# Side-chain swaps in a nanobody against Shewanella NirD

The target is NirD, the small subunit of nitrite reductase from Shewanella. The site spans strands bearing an exposed phenylalanine and a neighbouring loop rich in acidic residues.

Target sequence: MNWTQVCEKEALPEGAGVAAWLGSRPVAIFNLGRRGLYALDNRCPATGVSLLARGQVCEFAGELYVCSPLYKQHFHLTTGECLEDTELNAIPIAVKADAAGVWLAGEGA

Starting nanobody: EVQLVESGGGLVQTGDSLRLSCAASGSDFDIDVEAWFRQAPGKQRELVARVSRLGEVKYADFAKVRFTISRDTAKQTVYLQMSSLRPEDTAVYYCAVLDDSKDYWGQGTQVTVSS

Predicted complex (target, then binder):
Amino acid sequence: MNWTQVCEKEALPEGAGVAAWLGSRPVAIFNLGRRGLYALDNRCPATGVSLLARGQVCEFAGELYVCSPLYKQHFHLTTGECLEDTELNAIPIAVKADAAGVWLAGEGA
Amino acid sequence: EVQLVESGGGLVQTGDSLRLSCAASGSDFDIDVEAWFRQAPGKQRELVARVSRLGEVKYADFAKVRFTISRDTAKQTVYLQMSSLRPEDTAVYYCAVLDDSKDYWGQGTQVTVSS
């Protein structure tokens, strides 16, 4: 598994999504503090538009989701599963942070 | 704000049917998802079924054949029709809703299935 450094930890304020690039792939990164660090492909599955980083993070039944700003669909931050349409899933991307920075799994440039 | 009241639980025999109801009340809410969960003694809470505001339904594998989630939007009530009940279905059943970014839960209703 290749890890690509994409930003410093200071680029990820707690509580909101941040858009980043993994090579040419747009990625939404969510730093939720003690609740964890998550990443999804930033492209909304319903529209193809890179907007999931702009969505509101919410909790349902102890699980974390992001709510898409266009159609208010909820995508699970770990699995990508959509609450509203099981055929419409976001793509999760492995993410970690360490002393050197924030890393995404996959191939960068 | 949303308040949820479950009803319809009780003691039944193996093979019986039971309908659970969850009445939602309150003001200024826009429910995105309605769901039933259950928790048996010593087990973690698990999804039984959910329905989205657009009508899409998902069932847990154990529920696909024997349970049906439905709703009556005029009464703001969601139902769980359970048939062919088994002792393993014994649990507290909880209604839950997602309203924007916040979830709400009922107090639960006990279902006990005797052999």

All structures and binding outcomes here are computed predictions, with no experimental measurement behind them. Numbering is sequential along each chain, not by an antibody scheme. Each mutant is compared with its parent, the best design so far.

## Arg53 to Asp, Asp103 to Lys

Arg53 to Asp in CDR2 with Asp103 to Lys in CDR3 is predicted to bind worse. Position 53 loses its hydrogen bond to the target's Tyr71 backbone. Lys103 gains a salt bridge to target Glu59, but its backbone hydrogen-bond partner shifts from Ala61 to Glu59. Binder Lys58 also loses its salt bridge to target Glu81.

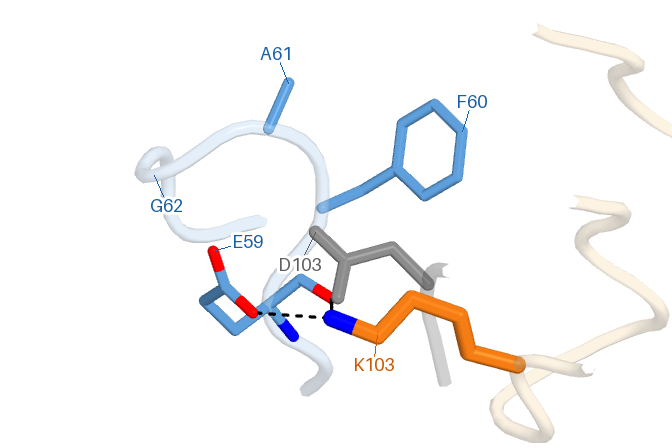
Asp103 to Lys, with the old side chain gray, the new one orange, and target Glu59, Phe60 and Ala61 blue. Here and below, any dashes link polar atoms that lie close in one sampled model; the text follows the consensus of the predictions, so the two can differ.

## Ser52 to Tyr, Asp103 to Leu

With Ser52 to Tyr and Asp103 to Leu, predicted affinity falls sharply. In the parent, Ser52 of CDR2 rests against target Glu84, and Asp103 makes a hydrogen bond that a leucine side chain cannot. The mutant cannot be placed reliably, so the cause is uncertain.

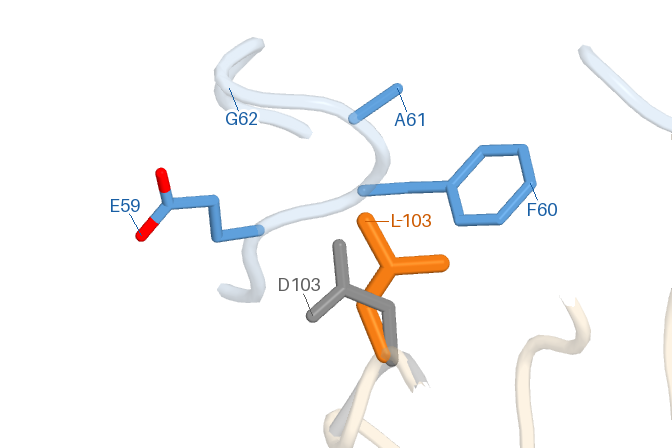
Asp103 to Leu, overlaid on the parent's pose, near target Glu59, Phe60 and Ala61.

## Leu98 to Phe, Asp100 to Ala

Leu98 to Phe and Asp100 to Ala, both in CDR3, bring a large predicted loss. The parent's Leu98 nestles against target Phe60 and His74, while its Asp100 only grazes the site. A ring may fit poorly at 98, though there is no trustworthy structure to check.

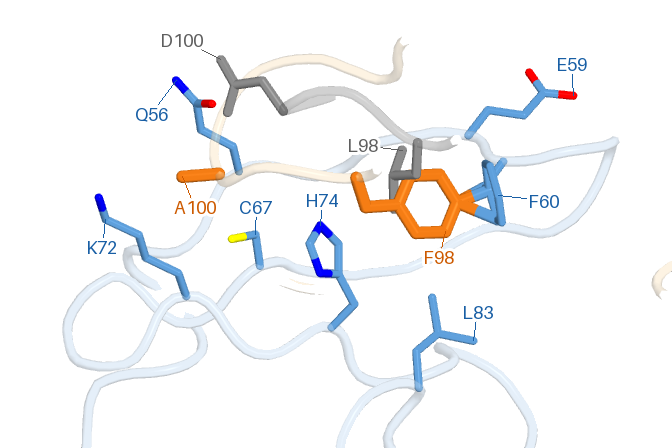
Leu98 to Phe and Asp100 to Ala, with target Phe60, Lys72 and His74.

## Arg53 to His, Asp100 to Asn

Arg53 to His with Asp100 to Asn is predicted to be tolerated, leaving binding about the same. Position 53 trades its bond to the target's Tyr71 backbone for contact with Glu84, and Asn100 hydrogen-bonds to target Lys72. Neither original side chain seems essential, and the parent stays.

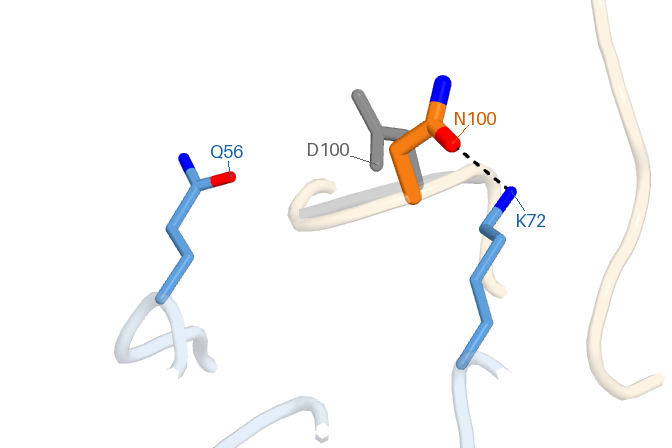
Asp100 to Asn beside target Gln56 and Lys72.

## Glu56 to Asn, Asp99 to Tyr

With Glu56 to Asn in CDR2 and Asp99 to Tyr in CDR3, predicted affinity rises sharply. Glu56 holds a negative charge close to target Asp85, while neutral Asn56 lies against target Glu84 and Asp85. Relief of repulsion plausibly outweighs a lost hydrogen bond to the target's Thr86 backbone. Position 99 makes no lasting contact either way, but could contribute indirectly. Both swaps carry forward.

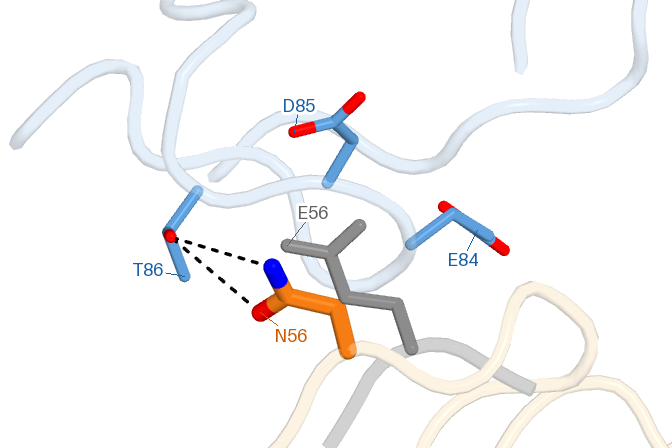
Glu56 to Asn beside target Glu84, Asp85 and Thr86.

## Arg50 to Asn, Ser52 to Tyr

Arg50 to Asn and Ser52 to Tyr, both in CDR2, are predicted to diminish binding. Asn50 cannot keep arginine's salt bridge to target Glu81, and the one from binder Lys58 goes too. Tyr52 bonds to the target backbone at Leu83 instead of Glu84. Lost charge pairing is a likely cost.

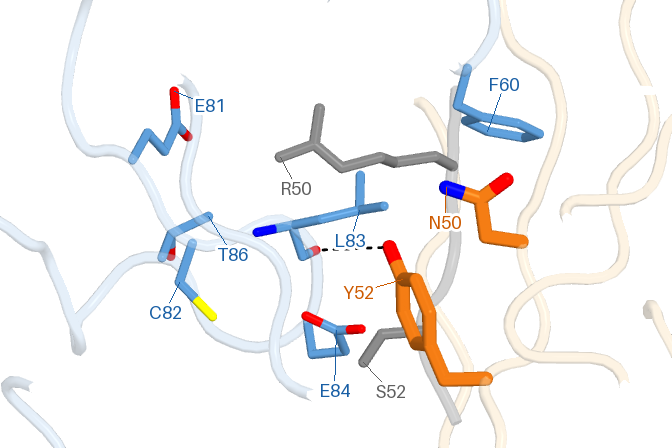
Arg50 to Asn and Ser52 to Tyr, with target Glu81, Leu83 and Glu84.

## Leu54 to Phe, Leu98 to Asn

The mutant with Leu54 to Phe and Leu98 to Asn is predicted to bind far worse, and its position on NirD is unresolved. In the parent, Leu54 of CDR2 touches target Glu84. Polar asparagine at 98 probably replaces leucine poorly against target Phe60 and His74, though either swap could be responsible.

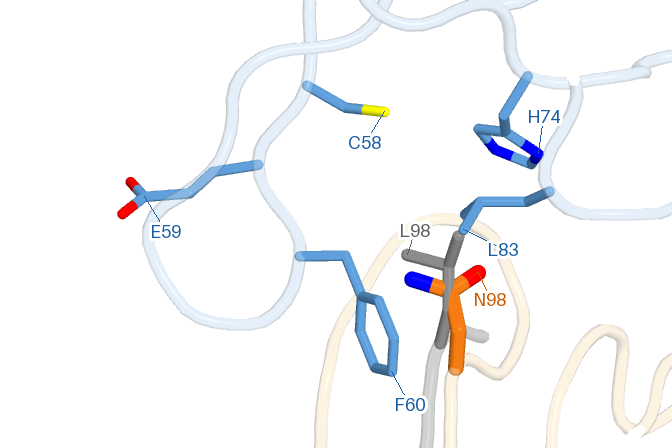
Leu98 to Asn near target Phe60, His74 and Leu83.

## Ser101 to Ile, Asp103 to Asn

Ser101 to Ile with Asp103 to Asn, both in CDR3, is predicted to be very damaging. Ile101 presses on target Gln56 and Cys58, which serine only brushes. Asn103 drops the negative charge and bonds to the target backbone at Glu59 instead of Ala61. That shift may matter, but the contacts hardly explain so large an effect.

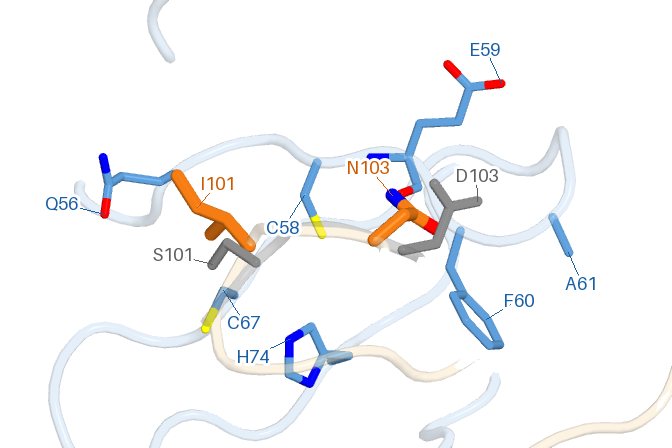
Ser101 to Ile and Asp103 to Asn, with target Gln56, Cys58, Glu59 and Ala61.

## Asp32 to Ser, Asp103 to Asn

Asp32 to Ser in CDR1 plus Asp103 to Asn gives a large predicted loss. Ser32 replaces a like charge near target Glu84 with a hydrogen bond, which looks helpful. However, Asn103 again abandons target Ala61, as does the binder's framework Trp105. Suspicion falls on the swap shared with the previous mutant, although it is never tested alone.

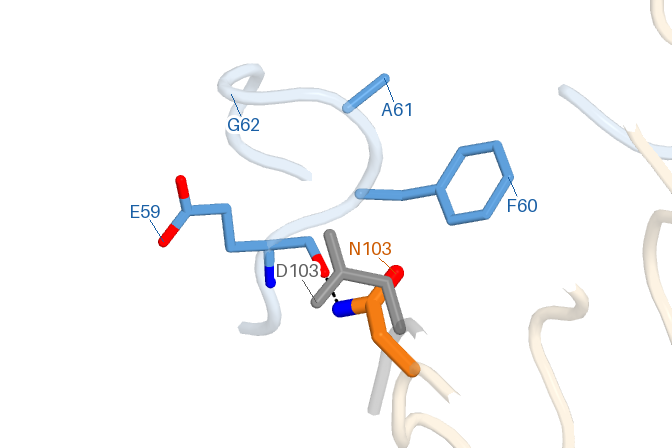
Asp103 to Asn beside target Glu59, Phe60 and Ala61.

## Val33 to Ile, Asp103 to Glu

Val33 to Ile in CDR1 plus Asp103 to Glu gives a predicted gain. The larger Ile33 keeps target Phe60 and Leu83 and also reaches Glu84. Glu103 preserves the carboxylate and the bond to the target's Ala61 backbone, despite nearing the like-charged Glu59. Binder Ser101 adds a hydrogen bond to target His74. Either swap may help, and both enter the parent.

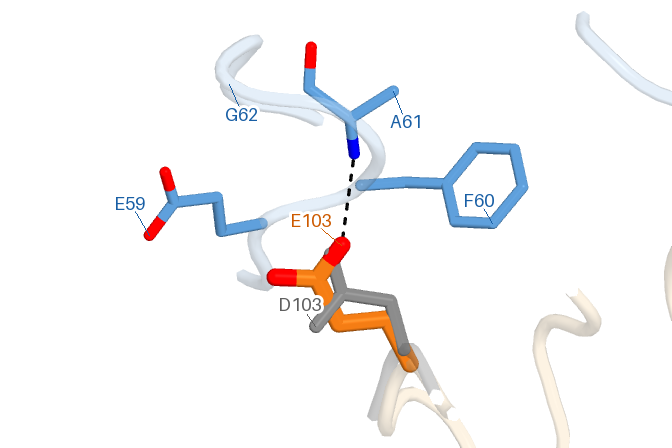
Asp103 to Glu beside target Glu59, Phe60 and Ala61.

## Ser101 to Asn, Glu103 to His

After Ser101 to Asn and Glu103 to His, predicted affinity falls. Asn101 keeps serine's contacts with target Cys58 and His74, bonds to Gln56 and reaches Cys67. His103 retains the bond to target Ala61. These richer contacts do not explain the result, though removing the carboxylate at 103 might.

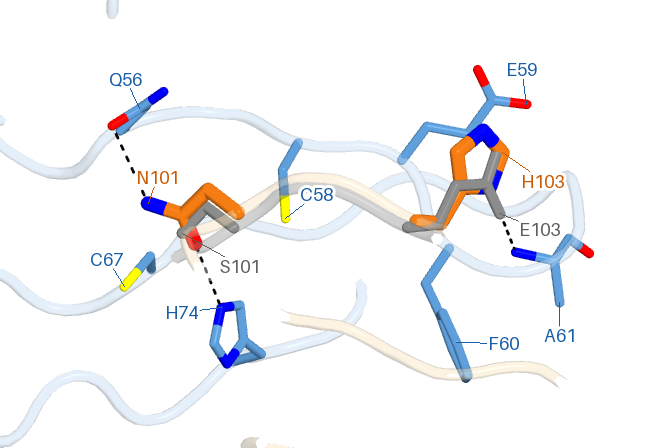
Ser101 to Asn and Glu103 to His, with target Gln56, Glu59, Ala61 and His74.

## Leu98 to Tyr, Glu103 to Lys

Leu98 to Tyr and Glu103 to Lys are predicted to diminish binding greatly, and no dependable complex emerges. Both parent residues lie against target Phe60, so added bulk and a reversed charge may disturb the same patch.

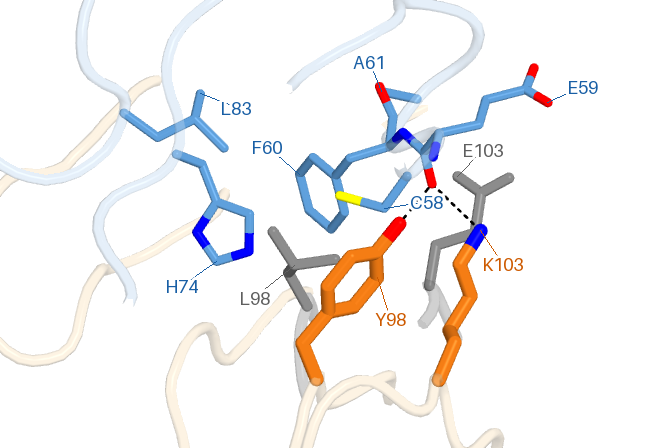
Leu98 to Tyr and Glu103 to Lys, with target Phe60, Ala61 and His74.

## Arg50 to Gln, Ser52 to Asp

Arg50 to Gln with Ser52 to Asp is predicted to bind far worse. Gln50 still bonds to the target's Leu83 backbone, but Glu81 again loses its salt bridges to binder positions 50 and 58. Asp52 gives up serine's backbone hydrogen bond and sets an acid against target Glu84. Both swaps make CDR2 more negative, which probably suits this acidic loop badly.

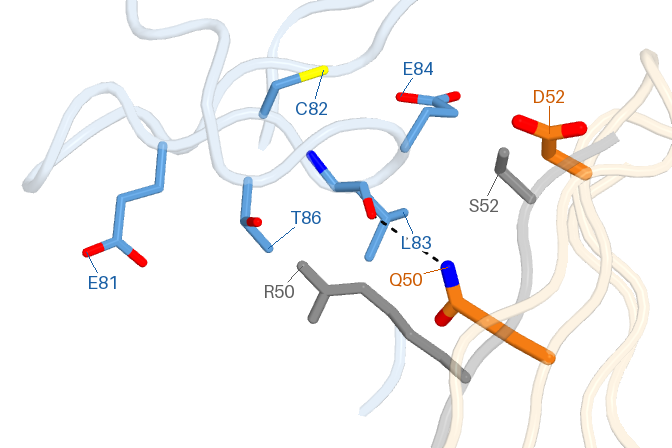
Arg50 to Gln and Ser52 to Asp, with target Glu81, Leu83 and Glu84.

## Phe29 to Gly, Ser101 to Asn

Phe29 to Gly with Ser101 to Asn is predicted to bind better. The Asn101 amide again hydrogen-bonds to target Gln56 as well as His74, and lies against Cys58 and Cys67. Position 29 in CDR1 has no persistent target contact before or after. Asn101 is the more visible explanation, but its earlier pairing with His103 is a predicted loss, and Gly29 might help by reshaping its loop. Both swaps are kept.

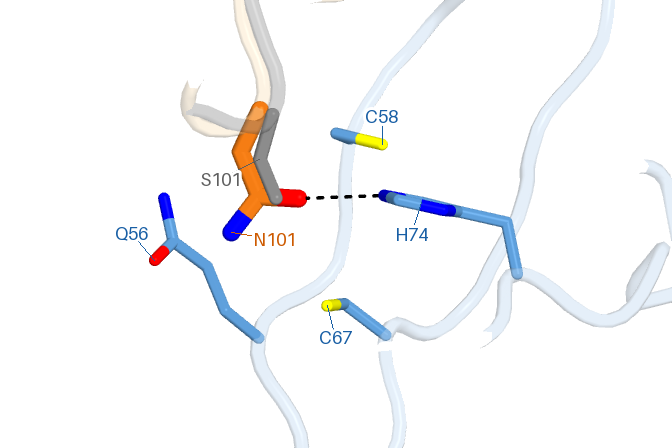
Ser101 to Asn among target Gln56, Cys58, Cys67 and His74.

## Ile33 to Met, Asn101 to Tyr

Ile33 to Met and Asn101 to Tyr are together predicted to be highly damaging. Tyr101 still touches target Gln56 and Cys67 but loses the hydrogen bonds to Gln56 and His74. Met33 loses contact with target Glu84, and CDR2's contacts along that loop rearrange. The longer side chains may spoil a close fit.

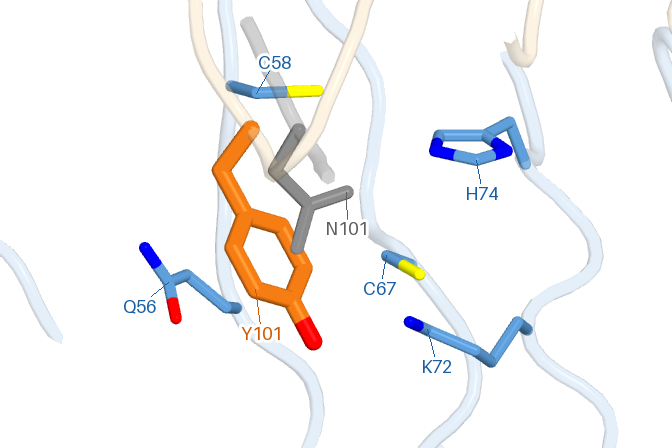
Asn101 to Tyr among target Gln56, Cys58, Cys67 and His74.

## Arg53 to Lys, Asn56 to Gln

Arg53 to Lys and Asn56 to Gln leave predicted affinity about level. Position 53 only skims the target either way. The binder's new Gln56 hydrogen-bonds to target Asp85 and Thr86 instead of the Glu84 backbone, suggesting that either neutral amide serves. The parent is retained.

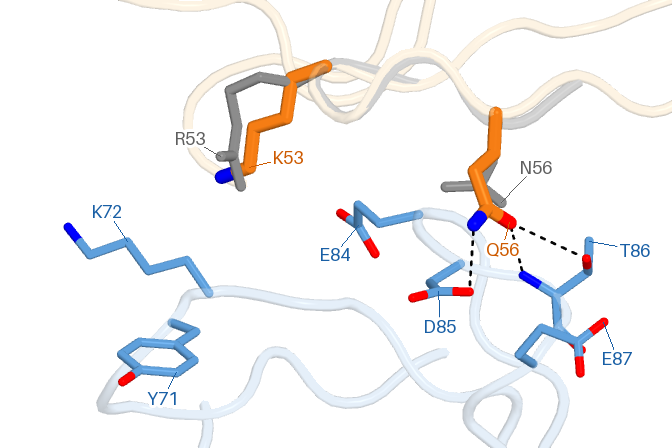
Arg53 to Lys and Asn56 to Gln, with target Tyr71, Glu84, Asp85 and Thr86.

## The resulting design and what NirD wants

The best design carries Phe29 to Gly, Val33 to Ile, Glu56 to Asn, Asp99 to Tyr, Ser101 to Asn and Asp103 to Glu. It is predicted to bind far better than the start, with a confidently modelled interface.

Final sequence: EVQLVESGGGLVQTGDSLRLSCAASGSDGDIDIEAWFRQAPGKQRELVARVSRLGNVKYADFAKVRFTISRDTAKQTVYLQMSSLRPEDTAVYYCAVLYDNKEYWGQGTQVTVSS

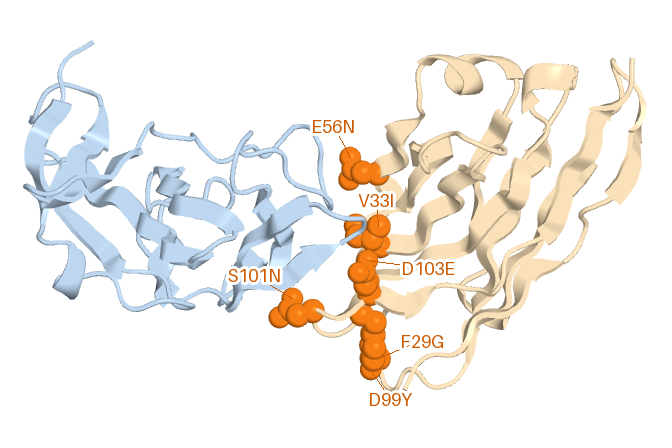
The whole final complex, with NirD pale blue, the nanobody pale orange and side chains that differ from the start as orange spheres.

The predictions favor a hydrophobic centre, with binder Ile33, Phe37, Ala96 and Leu98 around target Phe60, and binder Trp105 on target Ala61. Beside it, they favor an acid at binder position 103 that bonds to the Ala61 backbone, and a compact amide at 101 linking target Gln56 and His74. Facing the acidic loop, they favor positive Arg50 and Lys58 paired with target Glu81, a small serine at 52 and a neutral amide at 56. Binder positions 53 and 100 appear more forgiving.

Because the swaps come in pairs, each preference is an inference. On that basis, the predictions argue against acids at binder positions 52 and 56, aromatic or polar replacements for Leu98, bulky side chains at 52 and 101, and removing the charge at 50 or 103.